# Substitutions in a minibinder for D-alanine–D-alanine ligase

The target is bacterial D-alanine–D-alanine ligase.

Target sequence: MNPSNQIAVIFGGDWGEREVSICSARAVIDWLVEAKYDPIPVRWDECGWFICTTPDDLEELSGAELSDPIAVLQSLSRDNVDVVFNCLHGGAGEDGTLAAILTLFRMAHTGAGVAGGAVSACKITFRQRMRGIGLRVPTGAVVHQEVWGRHRRDVLAGVDREIHYPCIVKYPQGGSSEGVSDANDEKELIEEIDKIFEFSQLALVEKMIVGREISVPCLGGRQGVLPQILQPVEIVLPPGERIFSNELKYGDHKAICPAVLDPELWHELAREVRQMHLELQLGTASRTDLILDEENNPIYLETNTVPGMTKDSLLPFCASKTGINGPDLVRKMVDIAVHEHLVRHSGAASAS

Starting binder sequence: MPEILKNFKDNPENINHVTVENFINEFVHYIKLGEEEEVEEMKEEFADLPEEFREKVLELFEENIEYYAEAYKEELEEIGVTAEDILDMFRS

Structure prediction before any mutation:
């Protein structure tokens, strides 16, 4: 690893989380400067990538010449810029695609690696892996478009018998609650599944869990130290809302941090989130969403490996309540990314 | 100046089992790295906290000590101390 203080910050994207990505990049760049790094903003746009040279380049293209991603990464590599702060929320930024490219360029990066990104970005693979390690997820069923077309009646009977109404219908790859809806009866279930099948071959149907919505951030392990669990936050939805939507996650909402949790419940939750972070290989940081049901059992919904980094995003907010300010947070994330990179390329299992 | 100790001083309402664990995590980290100056600074700066804040941190540490011993078992064994040894380091 080059010990230079240059950090590439990759952001933008051509999918629905572009605007939050830009806001995250702005905050991360400021915090990196305060932490004495030299951030190099790299914008992913519809027509290509480019290295930003002015503050206006973060918001708009202002005469920058677009280039293909490979040329940009080759330029960074030639300049010995081999550490990347990933601000691409969702899509190719979070599903292992970017991680795979950066790995080929031997660049340390925040976020998860290929395996962790792929597992966590899809709600179906996430829940399957969680069950495989003994952690609770909502009762649910995966519906394939072809099975729906041939055996709809059996699918509906299975949902009624095993999941019951109301239920939640999900697009498996969607971020920030995109493609998440409730269904109160069979008619609504059919409508929501049909909507998903306009653009997907898979739908996920889950039992609606009643309880407290908790989000738990975790920073990955460092040399000789387990993943660090940050202050949990409880999300209080506005009256009449049943889904924590993209607008609520990145906009104004009531958040209680620290969430009020009995110490024994917290120890169970911390142990499980740490286990999840390690076993699913979630990398630099994760923010795991769960519901505490009416019996205070944690029921895990999803985890995000490139969580929002805006000033008002949950990860920085919970970090501040844990005694980790913005500059310290980005410094820790860079250190974790570099550590994971060195372990991966040494071939040694230095952490047990 | 360790940031976690500054947080205890400036935001005592945030002293709870999570921030106490963060404090332990950082202390164990510095010991493992052989950062003797940082270890001593953490001890000295903790001793300079107002008494009521020190007592709250130590009480939370003791109340959750079996959890910390389990959560950091491998790290503590590697550095040759127990969770109780760490607690005693901060009891003047």
């Amino acid at each position: 690893m080059n010990p230079s203080n240059q950090i590439a910050v990759i952001f933008g994207g051509d999918w629905g989380e572009r605007e939050v990505s830009i806001c995250s990049a702005r905050a991360v760049i400021d915090w990196l400067v305060e932490a004495k790094y030299d951030p190099i903003p790299v914008r992913w746009d519809e027509c290509g990538w480019f290295i930003c040279t002015t503050p206006d380049d973060l918001e708009e293209l202002s005469g920058a010449e677009l280039s293909d991603p490979i040329a940009v990464l080759q330029s960074l590599s030639r300049d010995n810029v081999d550490v990347v702060f990933n601000c691409l929320h969702g899509g190719a930024g979070e599903d292992g695609t970017l991680a795979a490219i950066l790995t080929l360029f031997r660049m340390a990066h925040t976020g998860a690696g290929v395996a962790g990104g792929a597992v966590s970005a899809c709600k179906i693979t996430f829940r399957q892996r969680m069950r495989g390690i003994g952690l609770r997820v909502p009762t649910g069923a995966v519906v394939h478009q072809e099975v729906w077309g041939r055996h709809r009646r059996d699918v509906l009977a299975g949902v009624d018998r095993e999941i019951h109404y109301p239920c939640i219908v999900k697009y498996p790859q969607g971020g920030s609650s995109e493609g998440v809806s409730d269904a109160n009866d069979e008619k609504e279930l059919i409508e929501e599944i049909d909507k998903i099948f306009e653009f997907s071959q898979l739908a996920l149907v889950e039992k609606m869990i009643v309880g407290r919505e908790i989000s738990v951030p975790c920073l990955g392990g460092r040399q000789g130290v387990l993943p660090q669990i940050l202050q949990p936050v409880e999300i209080v939805l506005p009256p009449g809302e049943r889904i924590f939507s993209n607008e609520l996650k990145y906009g104004d909402h009531k958040a209680i941090c620290p969430a009020v949790l009995d110490p024994e419940l917290w120890h169970e939750l911390a142990r499980e989130v740490r286990q999840m972070h390690l076993e699913l290989q979630l990398g630099t940081a994760s923010r795991t969403d769960l519901i505490l049901d009416e019996e205070n059992n944690p029921i895990y919904l999803e985890t995000n490996t490139v969580p929002g980094m805006t000033k008002d995003s949950l990860l920085p907010f919970c970090a501040s309540k844990t005694g980790i300010n913005g500059p310290d947070l980005v410094r820790k994330m860079v250190d974790i990314a570099v550590h994971e990179h060195l372990v991966r390329h040494s071939g040694a299992a230095s952490a047990s | 100046m360790p940031e976690i100790l500054k947080n205890f001083k400036d935001n005592p309402e945030n002293i709870n089992h999570v921030t106490v664990e963060n404090f332990i995590n950082e202390f164990v980290h510095y010991i493992k790295l052989g950062e003797e100056e940082e270890v001593e600074e953490m001890k000295e700066e903790f001793a300079d906290l107002p008494e009521e804040f020190r007592e709250k941190v130590l009480e939370l540490f003791e109340e959750n000590i079996e959890y910390y011993a389990e959560a950091y078992k491998e790290e503590l064994e590697e550095i040759g101390v127990t969770a109780e040894d760490i607690l005693d380091m901060f009891r003047s």

All structures and changes in binding described here are computed, not measured.

## Helix 2 and the stretch preceding it

Does the binder's N16Q variant retain less affinity than its parent, the starting design?

Result: Yes, it is predicted to retain less. N16, in the loop before helix 2, hydrogen-bonds to target Q231. Glutamine carries the same amide one carbon farther out, which may spoil that bond, although the variant cannot be placed reliably on the target.

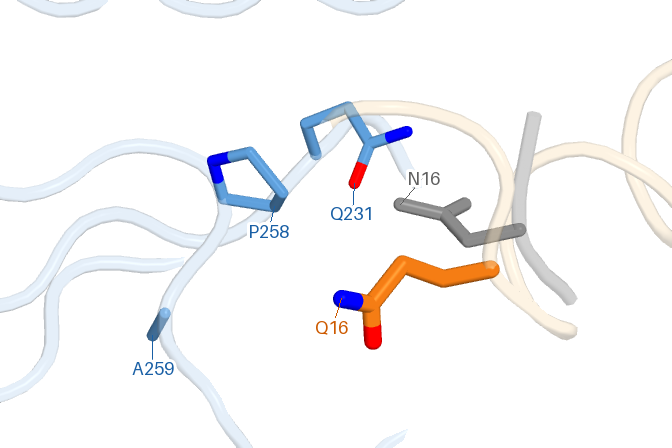
N16Q near target Q231, P258 and A259, with the old side chain gray, the new one orange and target residues blue. The close-ups each come from a single predicted structure, whose polar contacts are dashed; the text counts only contacts that most of the models share.

Which binds more strongly, the parent or a design combining H17W, V18Q and Y72D?

Result: The parent, by a wide predicted margin. On its helix 2, H17 hydrogen-bonds to target W266, and V18 nestles against target L230, Q231 and W266. Y72 on helix 4 only grazes target R274. The variant has no dependable binding geometry. A polar glutamine may suit the largely nonpolar surroundings of V18 poorly, but the three effects cannot be separated.

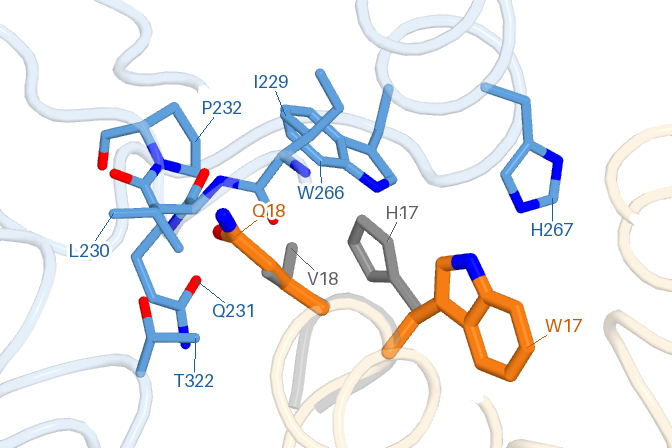
V18Q and H17W superimposed on the parent's pose, near target L230, Q231 and W266.

Should F8V be carried forward?

Result: Yes; it is predicted to boost binding, and this design becomes the parent. Neither residue at this helix 1 position contacts the target steadily. Elsewhere, binder I4 gains a backbone hydrogen bond with target G323 and binder N14 reaches target Q231 and P258, while binder T19 leaves target T322. The smaller side chain may let its neighbors settle differently.

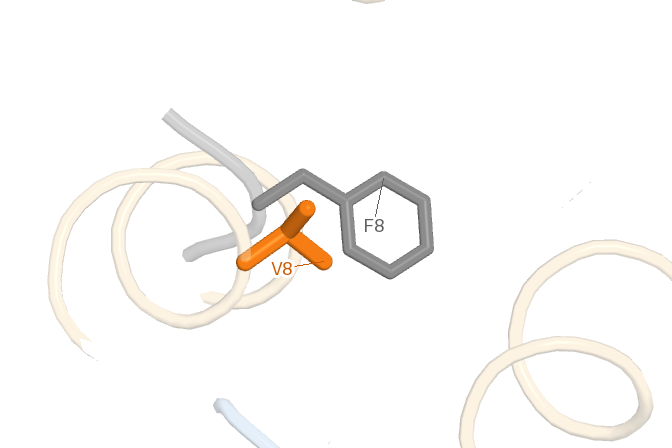
F8V, with no target residue close enough to draw.

Is pairing I4K with E21R harmful or helpful?

Result: Very harmful, according to the prediction. In the parent, I4 on helix 1 lies against target G323, and E21 on helix 2 forms a salt bridge with target R274. No reliable complex emerges for the variant. Repulsion between arginines is a plausible cause, though the new lysine may contribute.

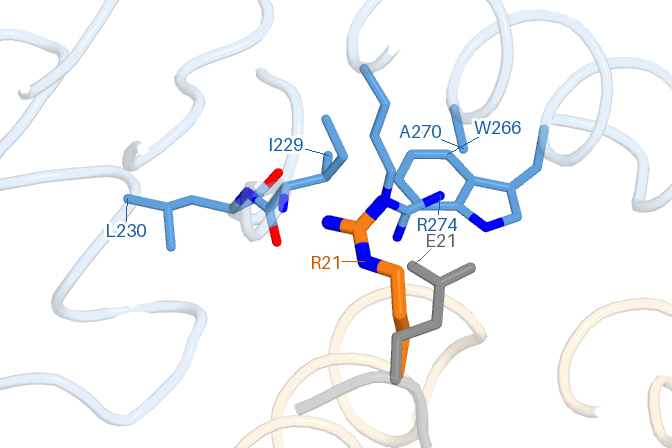
E21R superimposed on the parent's pose, near target W266, A270 and R274.

## The loop and helix 4

Does a design with N11S, N14D and A71D retain less affinity than the parent?

Result: No, it is predicted to hold far more, and it becomes the parent. In the binder's loop, D14 stays against target P258 and adds a salt bridge to target K321, while position 11 still makes no lasting contact. On helix 4, A71 only skims target L226, whereas D71 pairs with target R271. Matching acids to these basic residues probably explains the gain, though no substitution is tested alone.

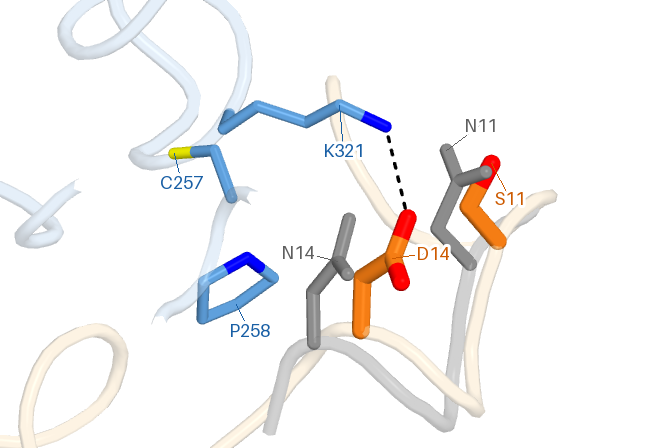
N14D and N11S with target C257, P258 and K321.

## Along helix 2

Rank V18Y against the parent: which binds more strongly?

Result: The parent is predicted to be much stronger. Tyrosine keeps valine's contacts with target Q231 and W266 but trades target L230 for P232 and P258. Binder D14 also loses its hold on target P258 and K321, suggesting that the large ring displaces the loop.

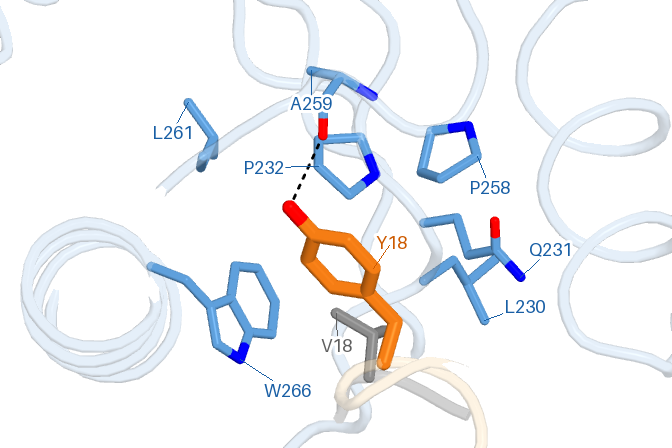
V18Y among target L230, Q231, P232, P258 and W266.

Should E21H join the retained substitutions?

Result: No; it sharply undermines modelled binding. Histidine rests against target W266 in place of glutamate's salt bridge to target R274, and binder D14 loses its bridge too. An acid seems better suited to position 21.

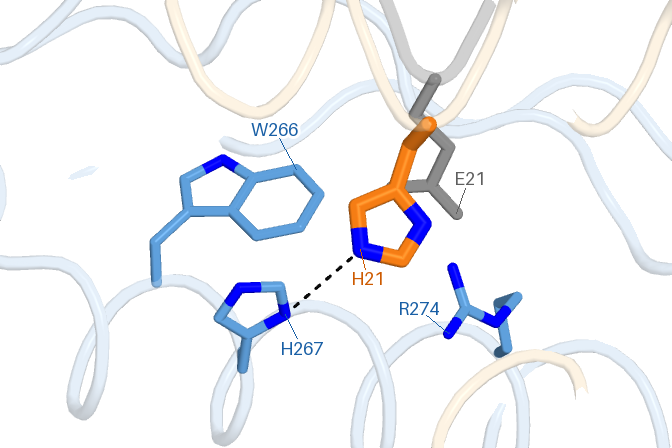
E21H beside target W266, H267 and R274.

Is V18Y harmful or helpful when accompanied by H29G?

Result: The pair is predicted to be very harmful. Tyrosine adds a hydrogen bond to the backbone of target A259, but binder D14 again loses its contacts. Glycine removes H29's packing against target R222 and V225 and may loosen helix 2. Since V18Y alone already fares badly, glycine's share is unclear.

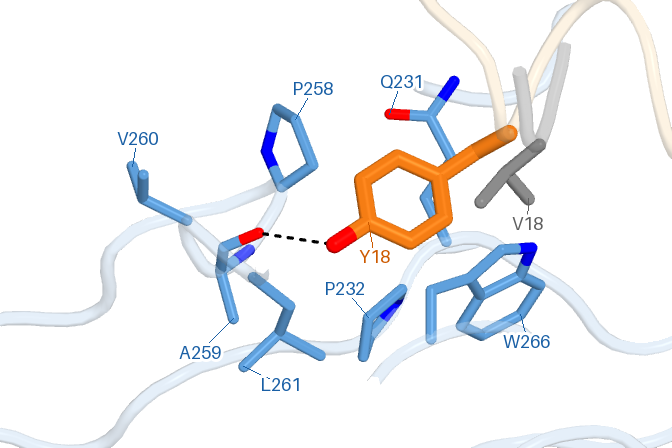
V18Y near target P232, P258, A259 and W266.

Does combining E21I, N22A and E75R leave less affinity than the parent has?

Result: Yes, far less is expected. In the parent, E21 pairs with target R274, N22 hydrogen-bonds to target Q228 and the I229 backbone, and E75 on helix 4 bonds to the backbone of target L226. Disrupting these polar links together may explain the loss, but the variant's placement is too uncertain to tell.

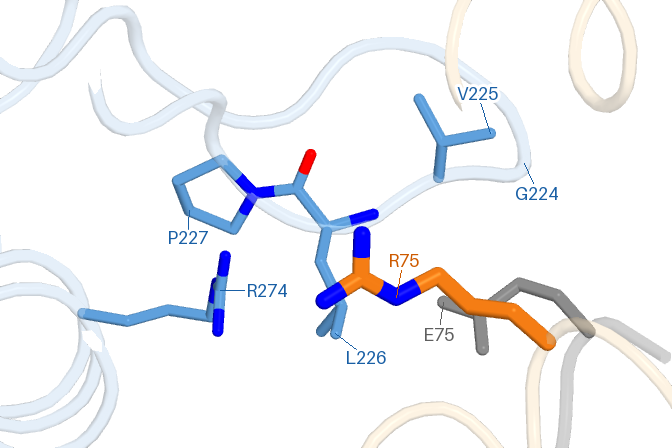
E75R superimposed on the parent's pose, near target G224, L226 and R274.

Which binds more strongly, N25S or the parent?

Result: The parent, as modelled. Binder N25 hydrogen-bonds to target R222 and the L226 backbone while touching target Q228. Serine keeps only the Q228 contact, probably because it is too short to reach the others.

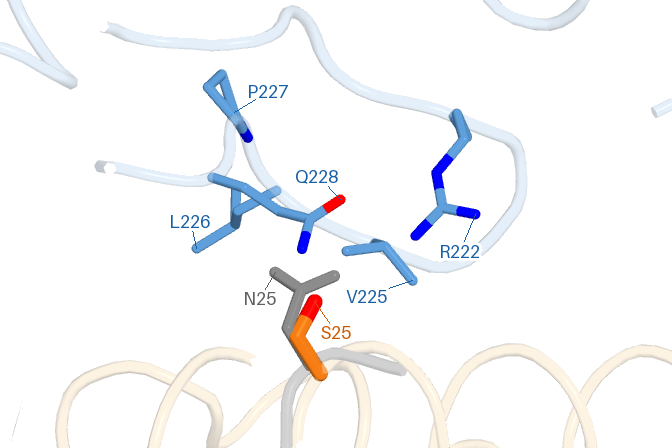
N25S beside target R222, L226 and Q228.

## Helix 1 and the adjoining loop

Should V8M and D14V be adopted together?

Result: No; predicted binding falls steeply. Binder V8 only brushes the target, while methionine packs against target T322 and G323. Valine at binder position 14, however, gives up the packing with target P258 and the salt bridge to K321. That loss may outweigh any benefit from methionine.

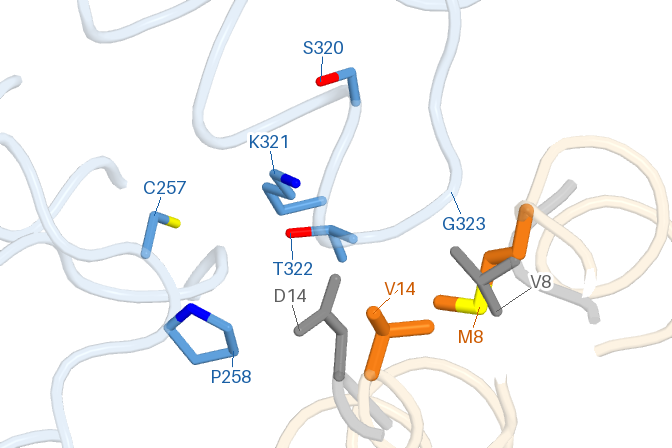
D14V and V8M with target P258, K321, T322 and G323.

Is I4Y with V8I harmful or helpful?

Result: Harmful, the prediction suggests. Tyrosine exchanges I4's contact with target G323 for one with I324 and a hydrogen bond to the T322 backbone. Binder I8 scarcely reaches the target. Farther away, binder P2, E26 and N64 lose contacts while other residues gain them, so the contacts offer no clear cause.

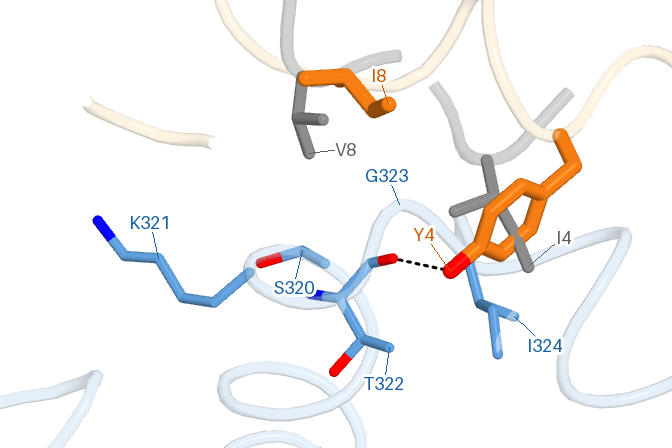
I4Y and V8I near target T322, G323 and I324.

## Helices 2 and 4 and the N-terminus

Does a design carrying V18F, K32S and E75Y retain less affinity than the parent?

Result: Yes, its computed affinity is much lower. Phenylalanine keeps valine's partners and adds target P232 and T322, yet binder D14 loses its contacts, as with V18Y. Serine moves K32's hydrogen bond from the backbone of target G224 to that of Q223. Tyrosine touches target G224 but lacks E75's bond to target L226. Any of these could contribute.

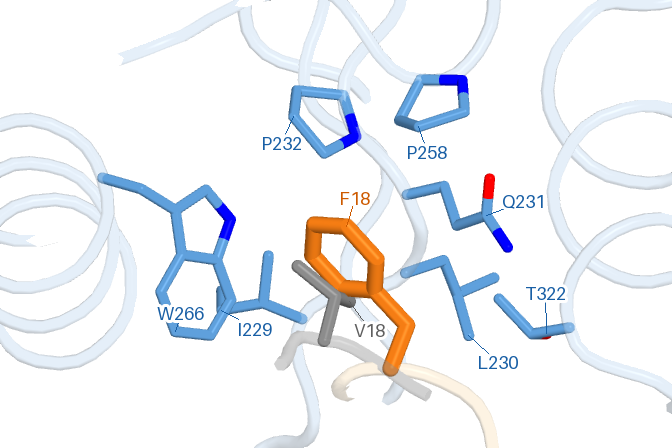
V18F among target L230, Q231, P232, W266 and T322.

How does L33F rank against the parent?

Result: The parent is predicted to bind far more strongly. L33 on helix 2 sits against target Q223, whereas phenylalanine only skims target Q223 and V225. Binder T19 also loses its hydrogen bond to target Q231, and binder N22 leaves target T322. The rigid ring may shift how the helix sits.

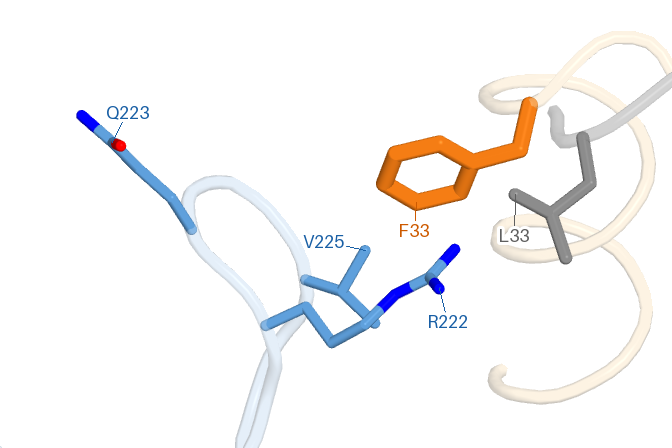
L33F beside target R222, Q223 and V225.

Should V18H and Y67H be kept?

Result: No; together they are expected to weaken binding greatly. They replace V18, which packs beside target W266, and helix 4's Y67, which leans on target H267. The variant has no trustworthy bound model. Histidine may be too large or polar for position 18, but Y67H could also matter.

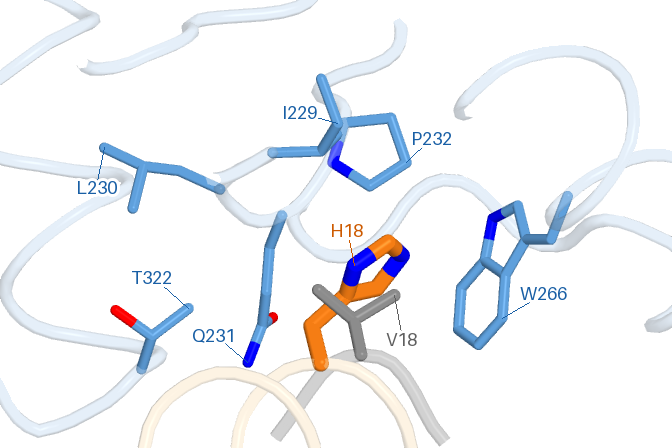
V18H superimposed on the parent's pose, near target L230, Q231 and W266.

Is E3Q with N25Y harmful or helpful?

Result: Helpful, by prediction, and both are kept. On helix 2, tyrosine loses asparagine's hydrogen bond to target R222 but preserves the one to the L226 backbone, and it spreads across target L226, P227 and Q228. Near the binder's N-terminus, glutamine removes a negative charge close to target D328. Broader packing, reduced repulsion or both may outweigh the salt bridges lost between binder E21 and target R274 and between binder E26 and target R222.

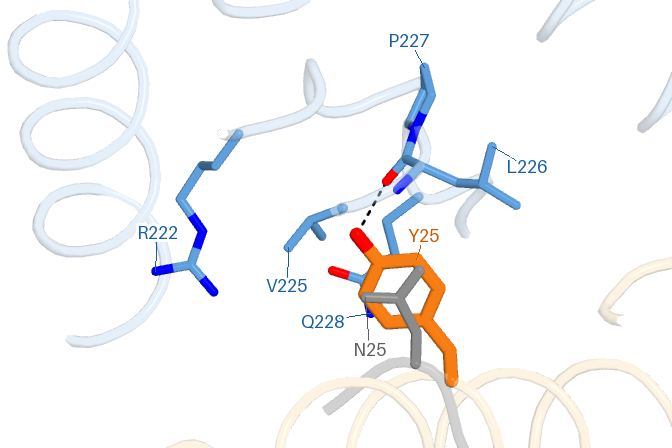
N25Y with target R222, L226, P227 and Q228.

## The whole interface

The best design carries E3Q, F8V, N11S, N14D, N25Y and A71D. Its interface is modelled with confidence, and it is predicted to bind far better than the start.

Final sequence: MPQILKNVKDSPEDINHVTVENFIYEFVHYIKLGEEEEVEEMKEEFADLPEEFREKVLELFEENIEYYAEDYKEELEEIGVTAEDILDMFRS

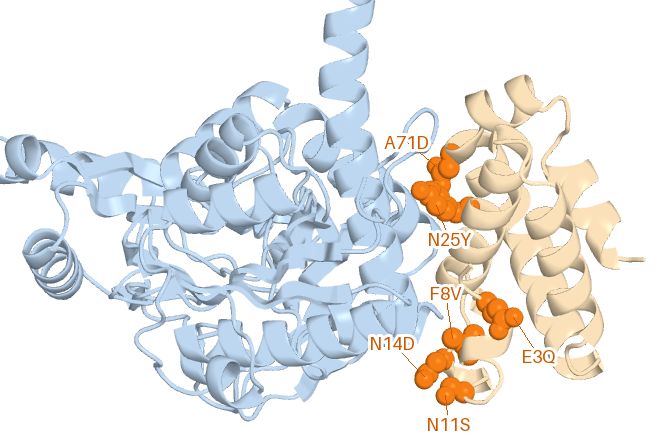
The final complex, with the target pale blue, the binder pale orange and side chains that differ from the start as orange spheres.

The predictions favor an interface built on binder helix 2: compact valine at 18 against target Q231 and W266, glutamate at 21 near target W266 and R274, and leucine over phenylalanine at 33. At 25, asparagine outranks serine, and tyrosine does better still when paired with E3Q. Hydrogen bonds from binder N16 and N22 accompany this packing.

Around that helix, they favor valine over phenylalanine at binder position 8 and, tested together with N11S, aspartates at 14 and 71 facing target K321 and R271. They disfavor lengthening N16 to glutamine and, largely on evidence from combined substitutions, placing bulky or polar residues at 18 or removing the acids at 14 and 21.